Biochemist: The target is a RelE/ParE family toxin from a Bacillaceae type II toxin-antitoxin system, possibly just one domain.

Target: MAKKLFKLPFTQHVVHTQEVDDELSTITSKDSQNDFAEIIKDLDDFGTDMDFHRSKKQIKSLREGWWEIRVKQGGVYWRILFRKISRKKHPAEYGLVYMFRKKQNQITQKEWNKANKIAKREGWL

Starting antibody Fv: VH: EVKLLESGPGLVAPSESLSITCTISGFSDTEYTVSWIRQPPGKGLEWLGVILETSFKYFNSLFKSRLSITRDNSKSQVFLEMDSLQTDDTAMYYCAKLNEDDVMLYWGQGTSVTVSS VL: EIVMTQSPKFMSTSIGDRVNITCKATQNVNNKVTWYQQKPGQSPQALIFLASTRATGVPARFTGSGSGTDFTLTINNVKSEDLADYFCLQNYNINNTFGSGTKLEIK

Modelled complex:
Amino acid sequence: MAKKLFKLPFTQHVVHTQEVDDELSTITSKDSQNDFAEIIKDLDDFGTDMDFHRSKKQIKSLREGWWEIRVKQGGVYWRILFRKISRKKHPAEYGLVYMFRKKQNQITQKEWNKANKIAKREGWL
Amino acid sequence: EVKLLESGPGLVAPSESLSITCTISGFSDTEYTVSWIRQPPGKGLEWLGVILETSFKYFNSLFKSRLSITRDNSKSQVFLEMDSLQTDDTAMYYCAKLNEDDVMLYWGQGTSVTVSS
Amino acid sequence: EIVMTQSPKFMSTSIGDRVNITCKATQNVNNKVTWYQQKPGQSPQALIFLASTRATGVPARFTGSGSGTDFTLTINNVKSEDLADYFCLQNYNINNTFGSGTKLEIK
Repeated sequence: MAKKLFKLPFTQHVVHTQEVDDELSTITSKDSQNDFAEIIKDLDDFGTDMDFHRSKKQIKSLREGWWEIRVKQGGVYWRILFRKISRKKHPAEYGLVYMFRKKQNQITQKEWNKANKIAKREGWL
Repeated sequence: EVKLLESGPGLVAPSESLSITCTISGFSDTEYTVSWIRQPPGKGLEWLGVILETSFKYFNSLFKSRLSITRDNSKSQVFLEMDSLQTDDTAMYYCAKLNEDDVMLYWGQGTSVTVSS
Repeated sequence: EIVMTQSPKFMSTSIGDRVNITCKATQNVNNKVTWYQQKPGQSPQALIFLASTRATGVPARFTGSGSGTDFTLTINNVKSEDLADYFCLQNYNINNTFGSGTKLEIK
């Protein structure tokens, strides 16, 4: 079967992969669940408009067309790597590729390799 | 035809917990999103939270410290739990399934919960 | 939190009249507004969603209009079965919020 893409309710422009959906499903803290939903909705509403995101610093541009969502909750540093994807009917679409707990100061090569593999599978490179 | 049915305890003492079951039928897949809503007697509607097919959840911030929402897809059931009930938690409690536009289109008949000493 | 300010709170009207019920949102909700009817002793039922789309089986005398922050439900040619409470709901953000409701009575 082809892999399905997912979205949160009440969103129009953000989809996520099975890998992100699986990781989101492991989040049990109500504060963390609400934080992820609000950040994803902000991305849906405002895209990567840094004037909007500047004060919270929750969206950051990275290398080679990669972006990250940053969430800190209960001492845990979460990251969702995402990319802009093109849609003819909408000004912008975003694909959330890979979600992980950040355990080191930099995103590791293992994490980059996983993200690139998933993005290549979806045709988002 | 989509049908939802709430089942709850009816009467609950203050400081106790509430547990309500929403049983869903009338569709062929398990991909559904359910919201919970309540209505105090003679008052308006209050949205409580939502649970996705994948069990990801979002809670109304006013209630989130006391709420839990879970699901059992094998039984087509969604569960609402609320802790530390007080008399102002007396209400009709509803579950509703979202349609493709994220509209609460399919509602259960509701279950009445009274919180009284 | 997006607040939906609904008015009037109470309306008494006659059969055949035209009734307008309004909701104002504290911020833009695009067209993500649903109007519900709740008859006595019943659960809410959707009348209009996406601001102006009638749900299946809803009579044409119910119409919805508006976008952004200002929304109106219009009931033309009011009938006795329209005795109900009416609520708007925004589903633009994930934390949905209802208007406070309008009780419609028929003289």

How does it sit?

Structural biologist: Numbering sequentially along each chain, heavy CDR-H3 and light CDR-L3 surround the target's loop residue Phe10, while heavy CDR-H2 spans that loop and the neighbouring helices. No binder here has been made or assayed; structures and outcomes are all computed.

Biochemist: Would the binder bind better or worse after heavy Y58K?

Structural biologist: Far worse, by prediction. Tyr58, in CDR-H2, lies against the target's Asn34, Ala37 and Glu38 and hydrogen-bonds to Glu38. The mutant finds no reliable placement. Lysine could pair with glutamate, but presumably cannot replace the ring's broad surface.

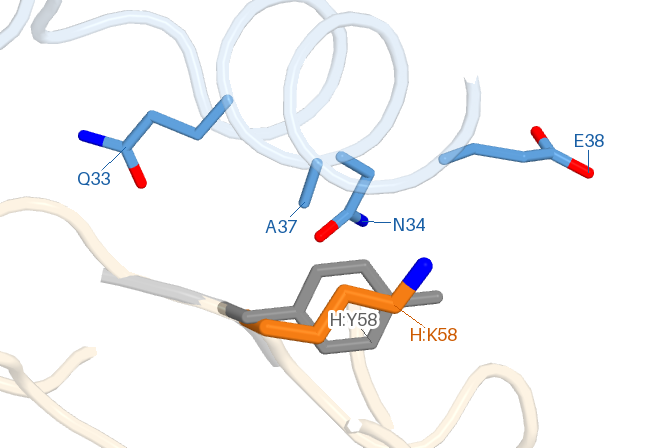
Heavy Y58K near the target's Asn34, Ala37 and Glu38, with the old side chain gray, the new one orange and target residues blue. Dashes in these pictures mark polar contacts in a single prediction; the text goes by what most predictions agree on, which may be fewer bonds.

Biochemist: Would heavy F59D with heavy D102I hurt its grip?

Structural biologist: Yes, predicted binding weakens greatly. Heavy Phe59 rests on the target's Lys30, while heavy Asp102, in CDR-H3, forms a salt bridge with Lys7 and hydrogen-bonds to the Phe10 backbone. Isoleucine can form neither bond, but with no dependable pose, I cannot apportion blame.

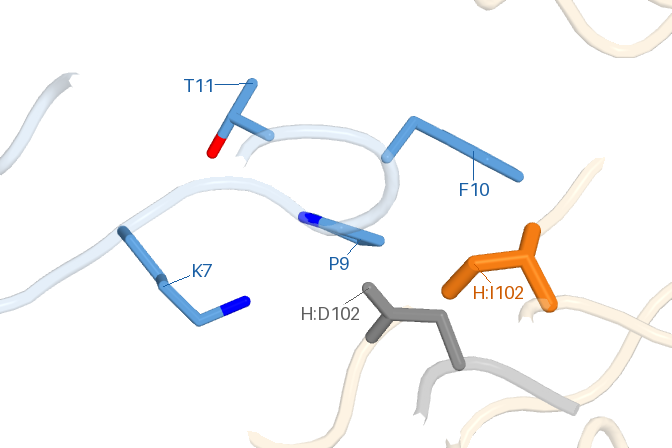
Heavy D102I near the target's Lys7, Pro9 and Phe10.

Biochemist: Does heavy F56S weaken binding?

Structural biologist: Yes, severely, the model says. This CDR-H2 ring nestles among the target's Leu8, Leu24, Gln33 and Ala37. Small, polar serine probably leaves that largely hydrophobic patch unfilled, and the docking becomes uncertain.

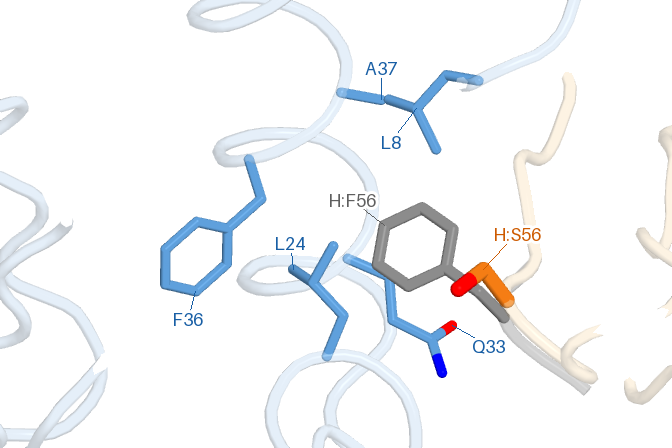
Heavy F56S laid onto the earlier design's pose, near the target's Leu8, Leu24, Gln33 and Ala37.

Biochemist: Better or worse after heavy L52K and F56W?

Structural biologist: Neither, it should be similar, so the starting design remains the incumbent. Tryptophan keeps the target's Leu8, Leu24 and Gln33 and trades Ala37 for Phe36, suggesting room for a larger aromatic. Heavy Lys52 gives up leucine's contact with Pro9 but hydrogen-bonds to the Lys7 backbone.

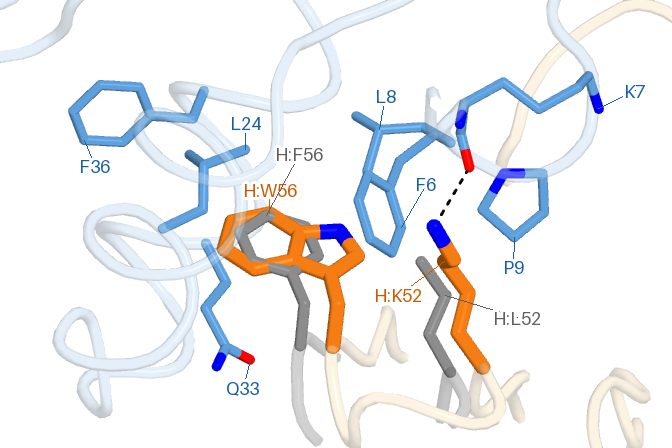
Heavy F56W and L52K near the target's Lys7, Leu8, Leu24 and Phe36.

Biochemist: Would heavy K57T with light I94V loosen its hold?

Structural biologist: Yes, that is the prediction. Heavy Thr57 hydrogen-bonds to the target's Gln33, where lysine merely leaned, and light Val94 still touches Phe10. However, heavy Phe59 loses its backbone bond to Asn34. The previous mutant lost that without penalty, so the contacts leave this decline unexplained.

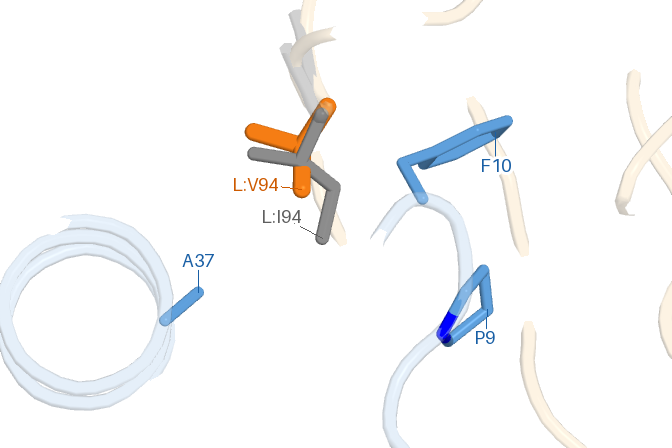
Light I94V near the target's Pro9, Phe10 and Ala37.

Biochemist: Does heavy Y58N weaken binding?

Structural biologist: Yes, drastically in the model, which cannot settle on a pose. Asparagine can hydrogen-bond but lacks tyrosine's reach along the target's Asn34, Ala37 and Glu38. As with lysine, the missing ring is the likely cause.

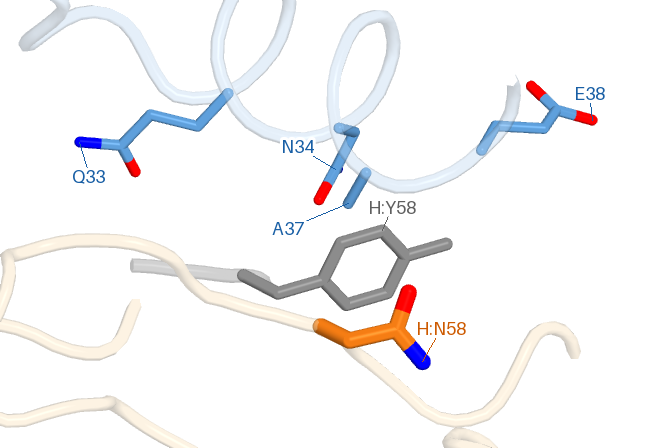
Heavy Y58N near the target's Asn34, Ala37 and Glu38.

Biochemist: Better or worse after heavy T33S and light Y92H?

Structural biologist: Better, as computed, and this becomes the incumbent. Heavy Ser33, in CDR-H1, only grazes the target's Pro9, which threonine pressed against. Light His92, in CDR-L3, keeps tyrosine's hydrogen bond to Asp45, loses the backbone bond to Lys41 and reaches Phe46. Light Lys32 gains a bond to the Phe10 backbone, while heavy Thr54 eases off Asp21 and Ser25. The smaller side chains may let the binder resettle, but neither earns individual credit.

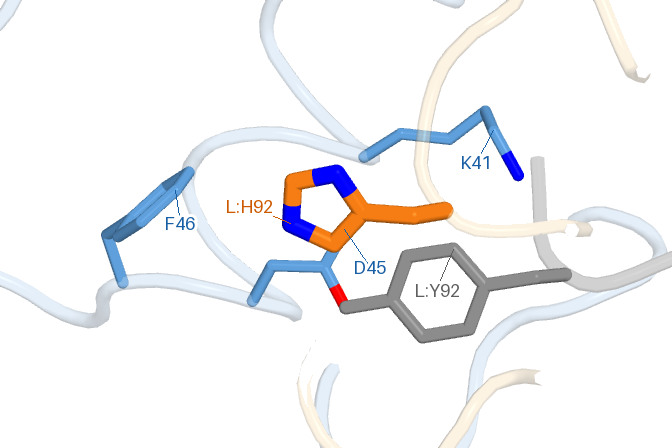
Light Y92H near the target's Lys41, Asp45 and Phe46.

Biochemist: Would heavy F56L with D102F hurt its grip?

Structural biologist: Yes, a large loss is predicted, with no trustworthy pose. Leucine offers less surface to the target's Leu8, Leu24 and Gln33, and phenylalanine cannot supply aspartate's bonds to Lys7 and Phe10. Either could be responsible.

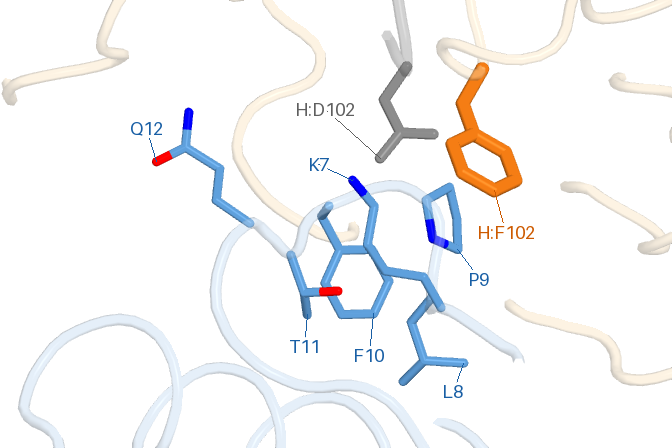
Heavy D102F near the target's Lys7, Pro9 and Phe10.

Biochemist: Does heavy T54N weaken binding?

Structural biologist: No, predicted binding looks unaffected. Threonine only brushes the target's Asp21 and Ser25; asparagine rests against both and hydrogen-bonds to Asp21. Such bonds may only replace those made with water. The incumbent stays.

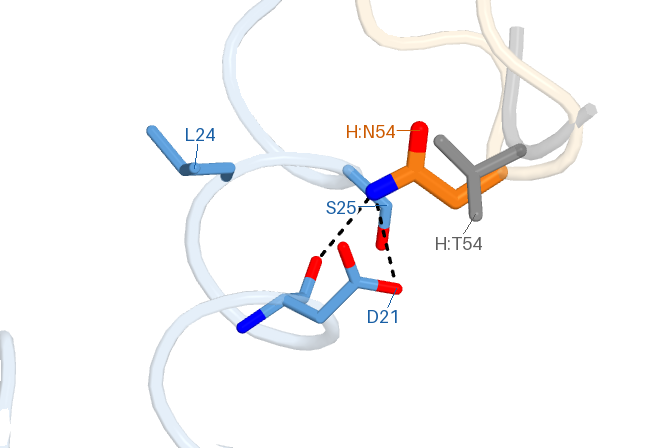
Heavy T54N near the target's Asp21 and Ser25.

Biochemist: Better or worse after heavy F59Y and L98A?

Structural biologist: Neither, it should be similar, and we keep the incumbent. Heavy Tyr59 preserves phenylalanine's contacts with the target's Lys30 and Asn34. Shortening heavy Leu98 releases Pro9 and Phe10, while heavy Thr54 regains Asp21 and Ser25, perhaps compensating.

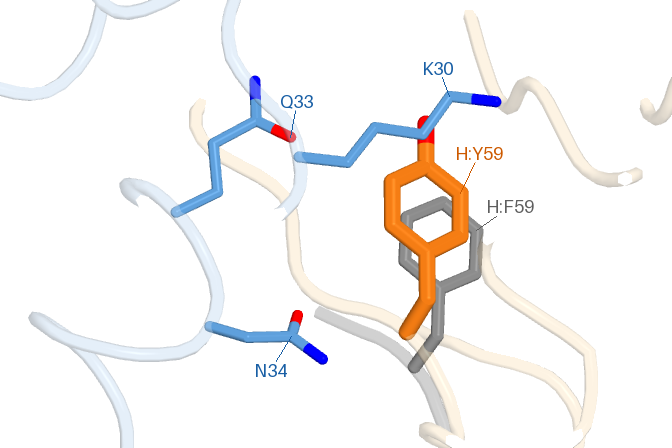
Heavy F59Y near the target's Lys30 and Asn34.

Biochemist: Would heavy D102N hurt its grip?

Structural biologist: Yes, it is expected to weaken binding. Asparagine still touches the target's Pro9 but loses the Lys7 salt bridge and the hold on Phe10. Since the shape hardly changes, the charge probably matters, which also fits the isoleucine and phenylalanine mutants.

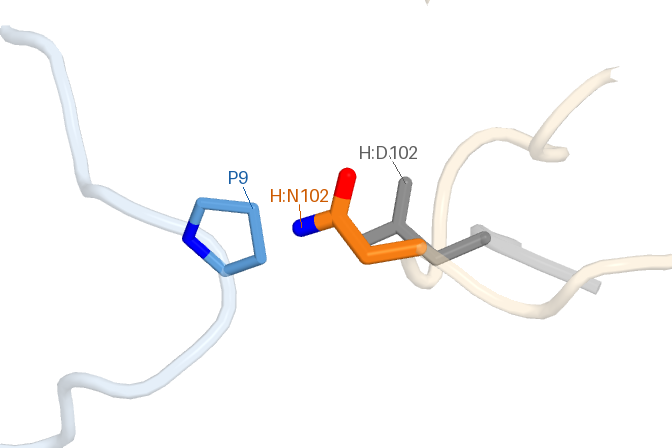
Heavy D102N near the target's Pro9, with the old binder laid onto the new pose.

Biochemist: Does light N93S weaken binding?

Structural biologist: No, it looks unchanged in the model, so the incumbent stands. Both side chains only skim the target's Lys41, suggesting this CDR-L3 position contributes little.

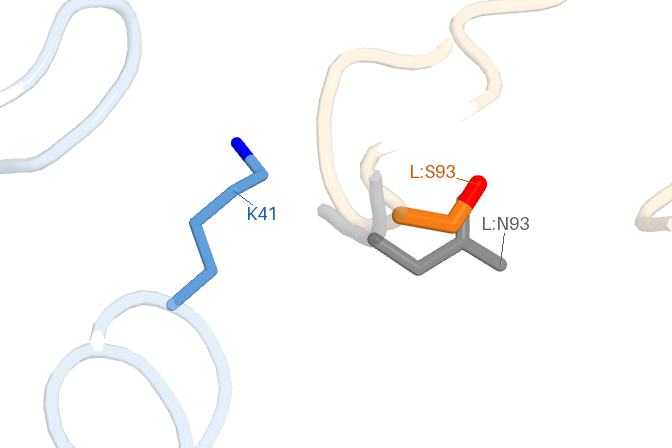
Light N93S near the target's Lys41.

Biochemist: Better or worse after light N96P?

Structural biologist: Better, by prediction, giving a new incumbent. Asparagine scarcely reaches the target's Phe10, whereas proline sits against it, now joined by heavy framework Trp47. A nonpolar ring plausibly suits that aromatic and may stiffen CDR-L3. The gain comes despite light Lys32 losing its bonds to Phe10 and Asp44.

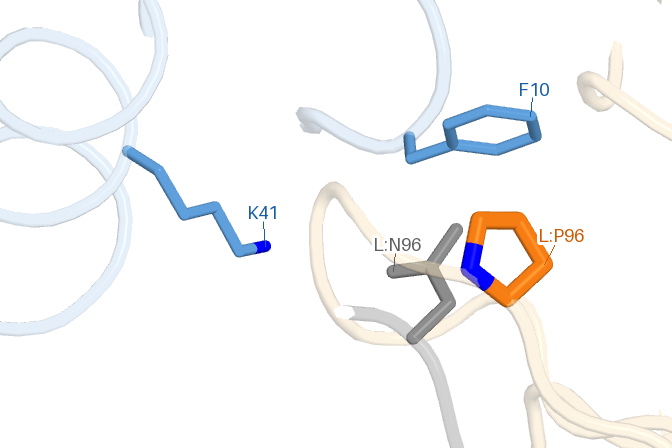
Light N96P near the target's Phe10 and Lys41.

Biochemist: Would heavy E53P with F56L hurt its grip?

Structural biologist: Yes, predicted binding falls sharply. Proline abandons heavy Glu53's salt bridge to the target's Lys4 and its contact with Phe6, and may distort CDR-H2. Heavy Leu56 keeps Leu24 but misses Leu8 and Gln33. Both losses could contribute.

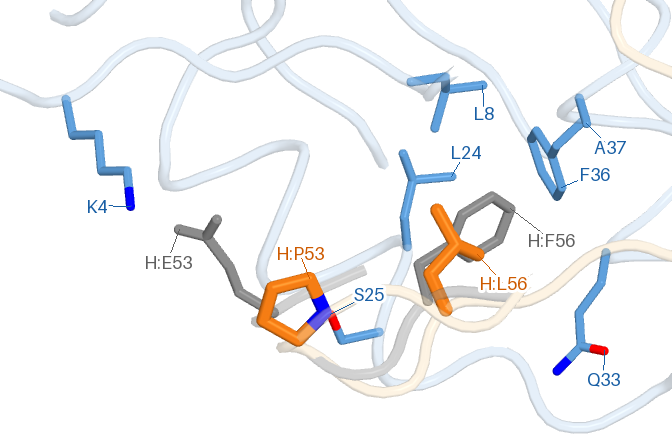
Heavy F56L and E53P near the target's Lys4, Leu8, Leu24 and Gln33.

Biochemist: Does heavy S55G with K57A weaken binding?

Structural biologist: No, it strengthens predicted binding, and both edits carry forward. Heavy position 55 has no lasting target contact either way, heavy Ala57 largely withdraws from the target's Gln33, and heavy Thr54 lets go of Asp21 and Ser25. Contacts do not explain the gain; glycine might ease the CDR-H2 turn.

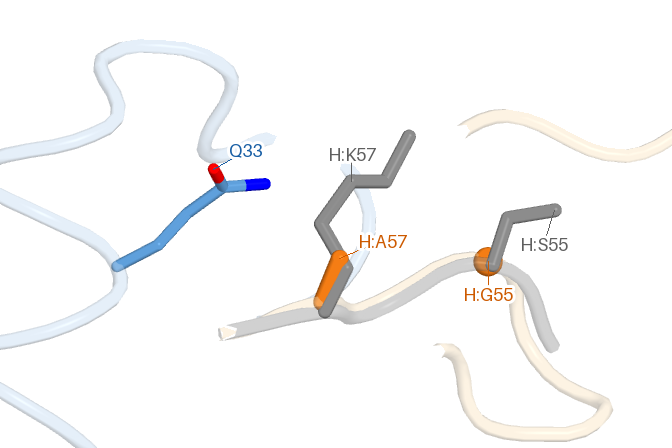
Heavy K57A and S55G near the target's Gln33.

Biochemist: Better or worse after heavy F56T and A57D?

Structural biologist: Far worse, apparently, with no convincing modelled pose. Threonine probably underfills the space by the target's Leu8, Leu24 and Gln33, as serine would. Aspartate adds charge where alanine hardly met Gln33, though its share is unknown.

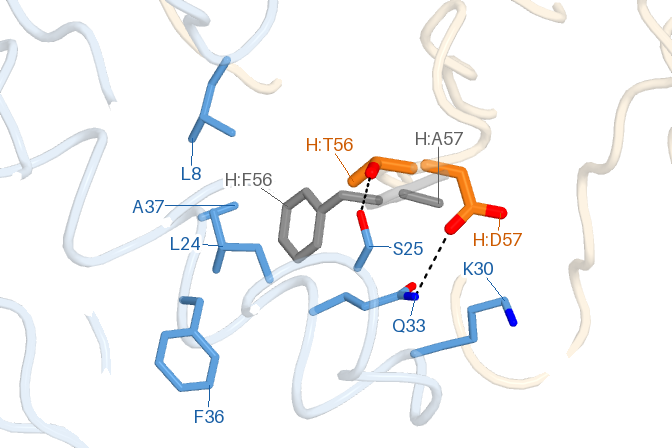
Heavy F56T and A57D near the target's Leu8, Leu24 and Gln33.

Biochemist: Which design comes out best overall?

Structural biologist: The one carrying heavy T33S, S55G and K57A with light Y92H and N96P. It is predicted to bind far better than the start, with a confidently modelled interface.

Final sequence: VH: EVKLLESGPGLVAPSESLSITCTISGFSDTEYSVSWIRQPPGKGLEWLGVILETGFAYFNSLFKSRLSITRDNSKSQVFLEMDSLQTDDTAMYYCAKLNEDDVMLYWGQGTSVTVSS VL: EIVMTQSPKFMSTSIGDRVNITCKATQNVNNKVTWYQQKPGQSPQALIFLASTRATGVPARFTGSGSGTDFTLTINNVKSEDLADYFCLQNHNINPTFGSGTKLEIK

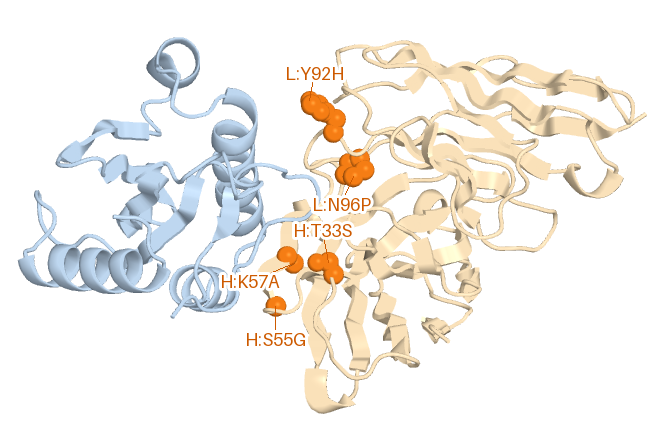
The final complex, with the target pale blue, the binder pale orange and side chains differing from the start as orange spheres.

Biochemist: What does this target want from a binder?

Structural biologist: The predictions favor a large aromatic at heavy 56, against the target's Leu8, Leu24 and Gln33, and tyrosine at heavy 58, which finally bridges Leu8 and Pro9 to Asn34 and Ala37. They favor aspartate at heavy 102 for Lys7 and the Phe10 backbone, and proline at light 96 against Phe10's ring. Heavy Ser33 with light His92, and heavy Gly55 with Ala57, are supported only as pairs, while heavy 54 and light 93 tolerate the small polar swaps tried. The models argue against removing the rings at heavy 56 or 58, neutralizing heavy 102, or assuming that an added hydrogen bond means tighter binding.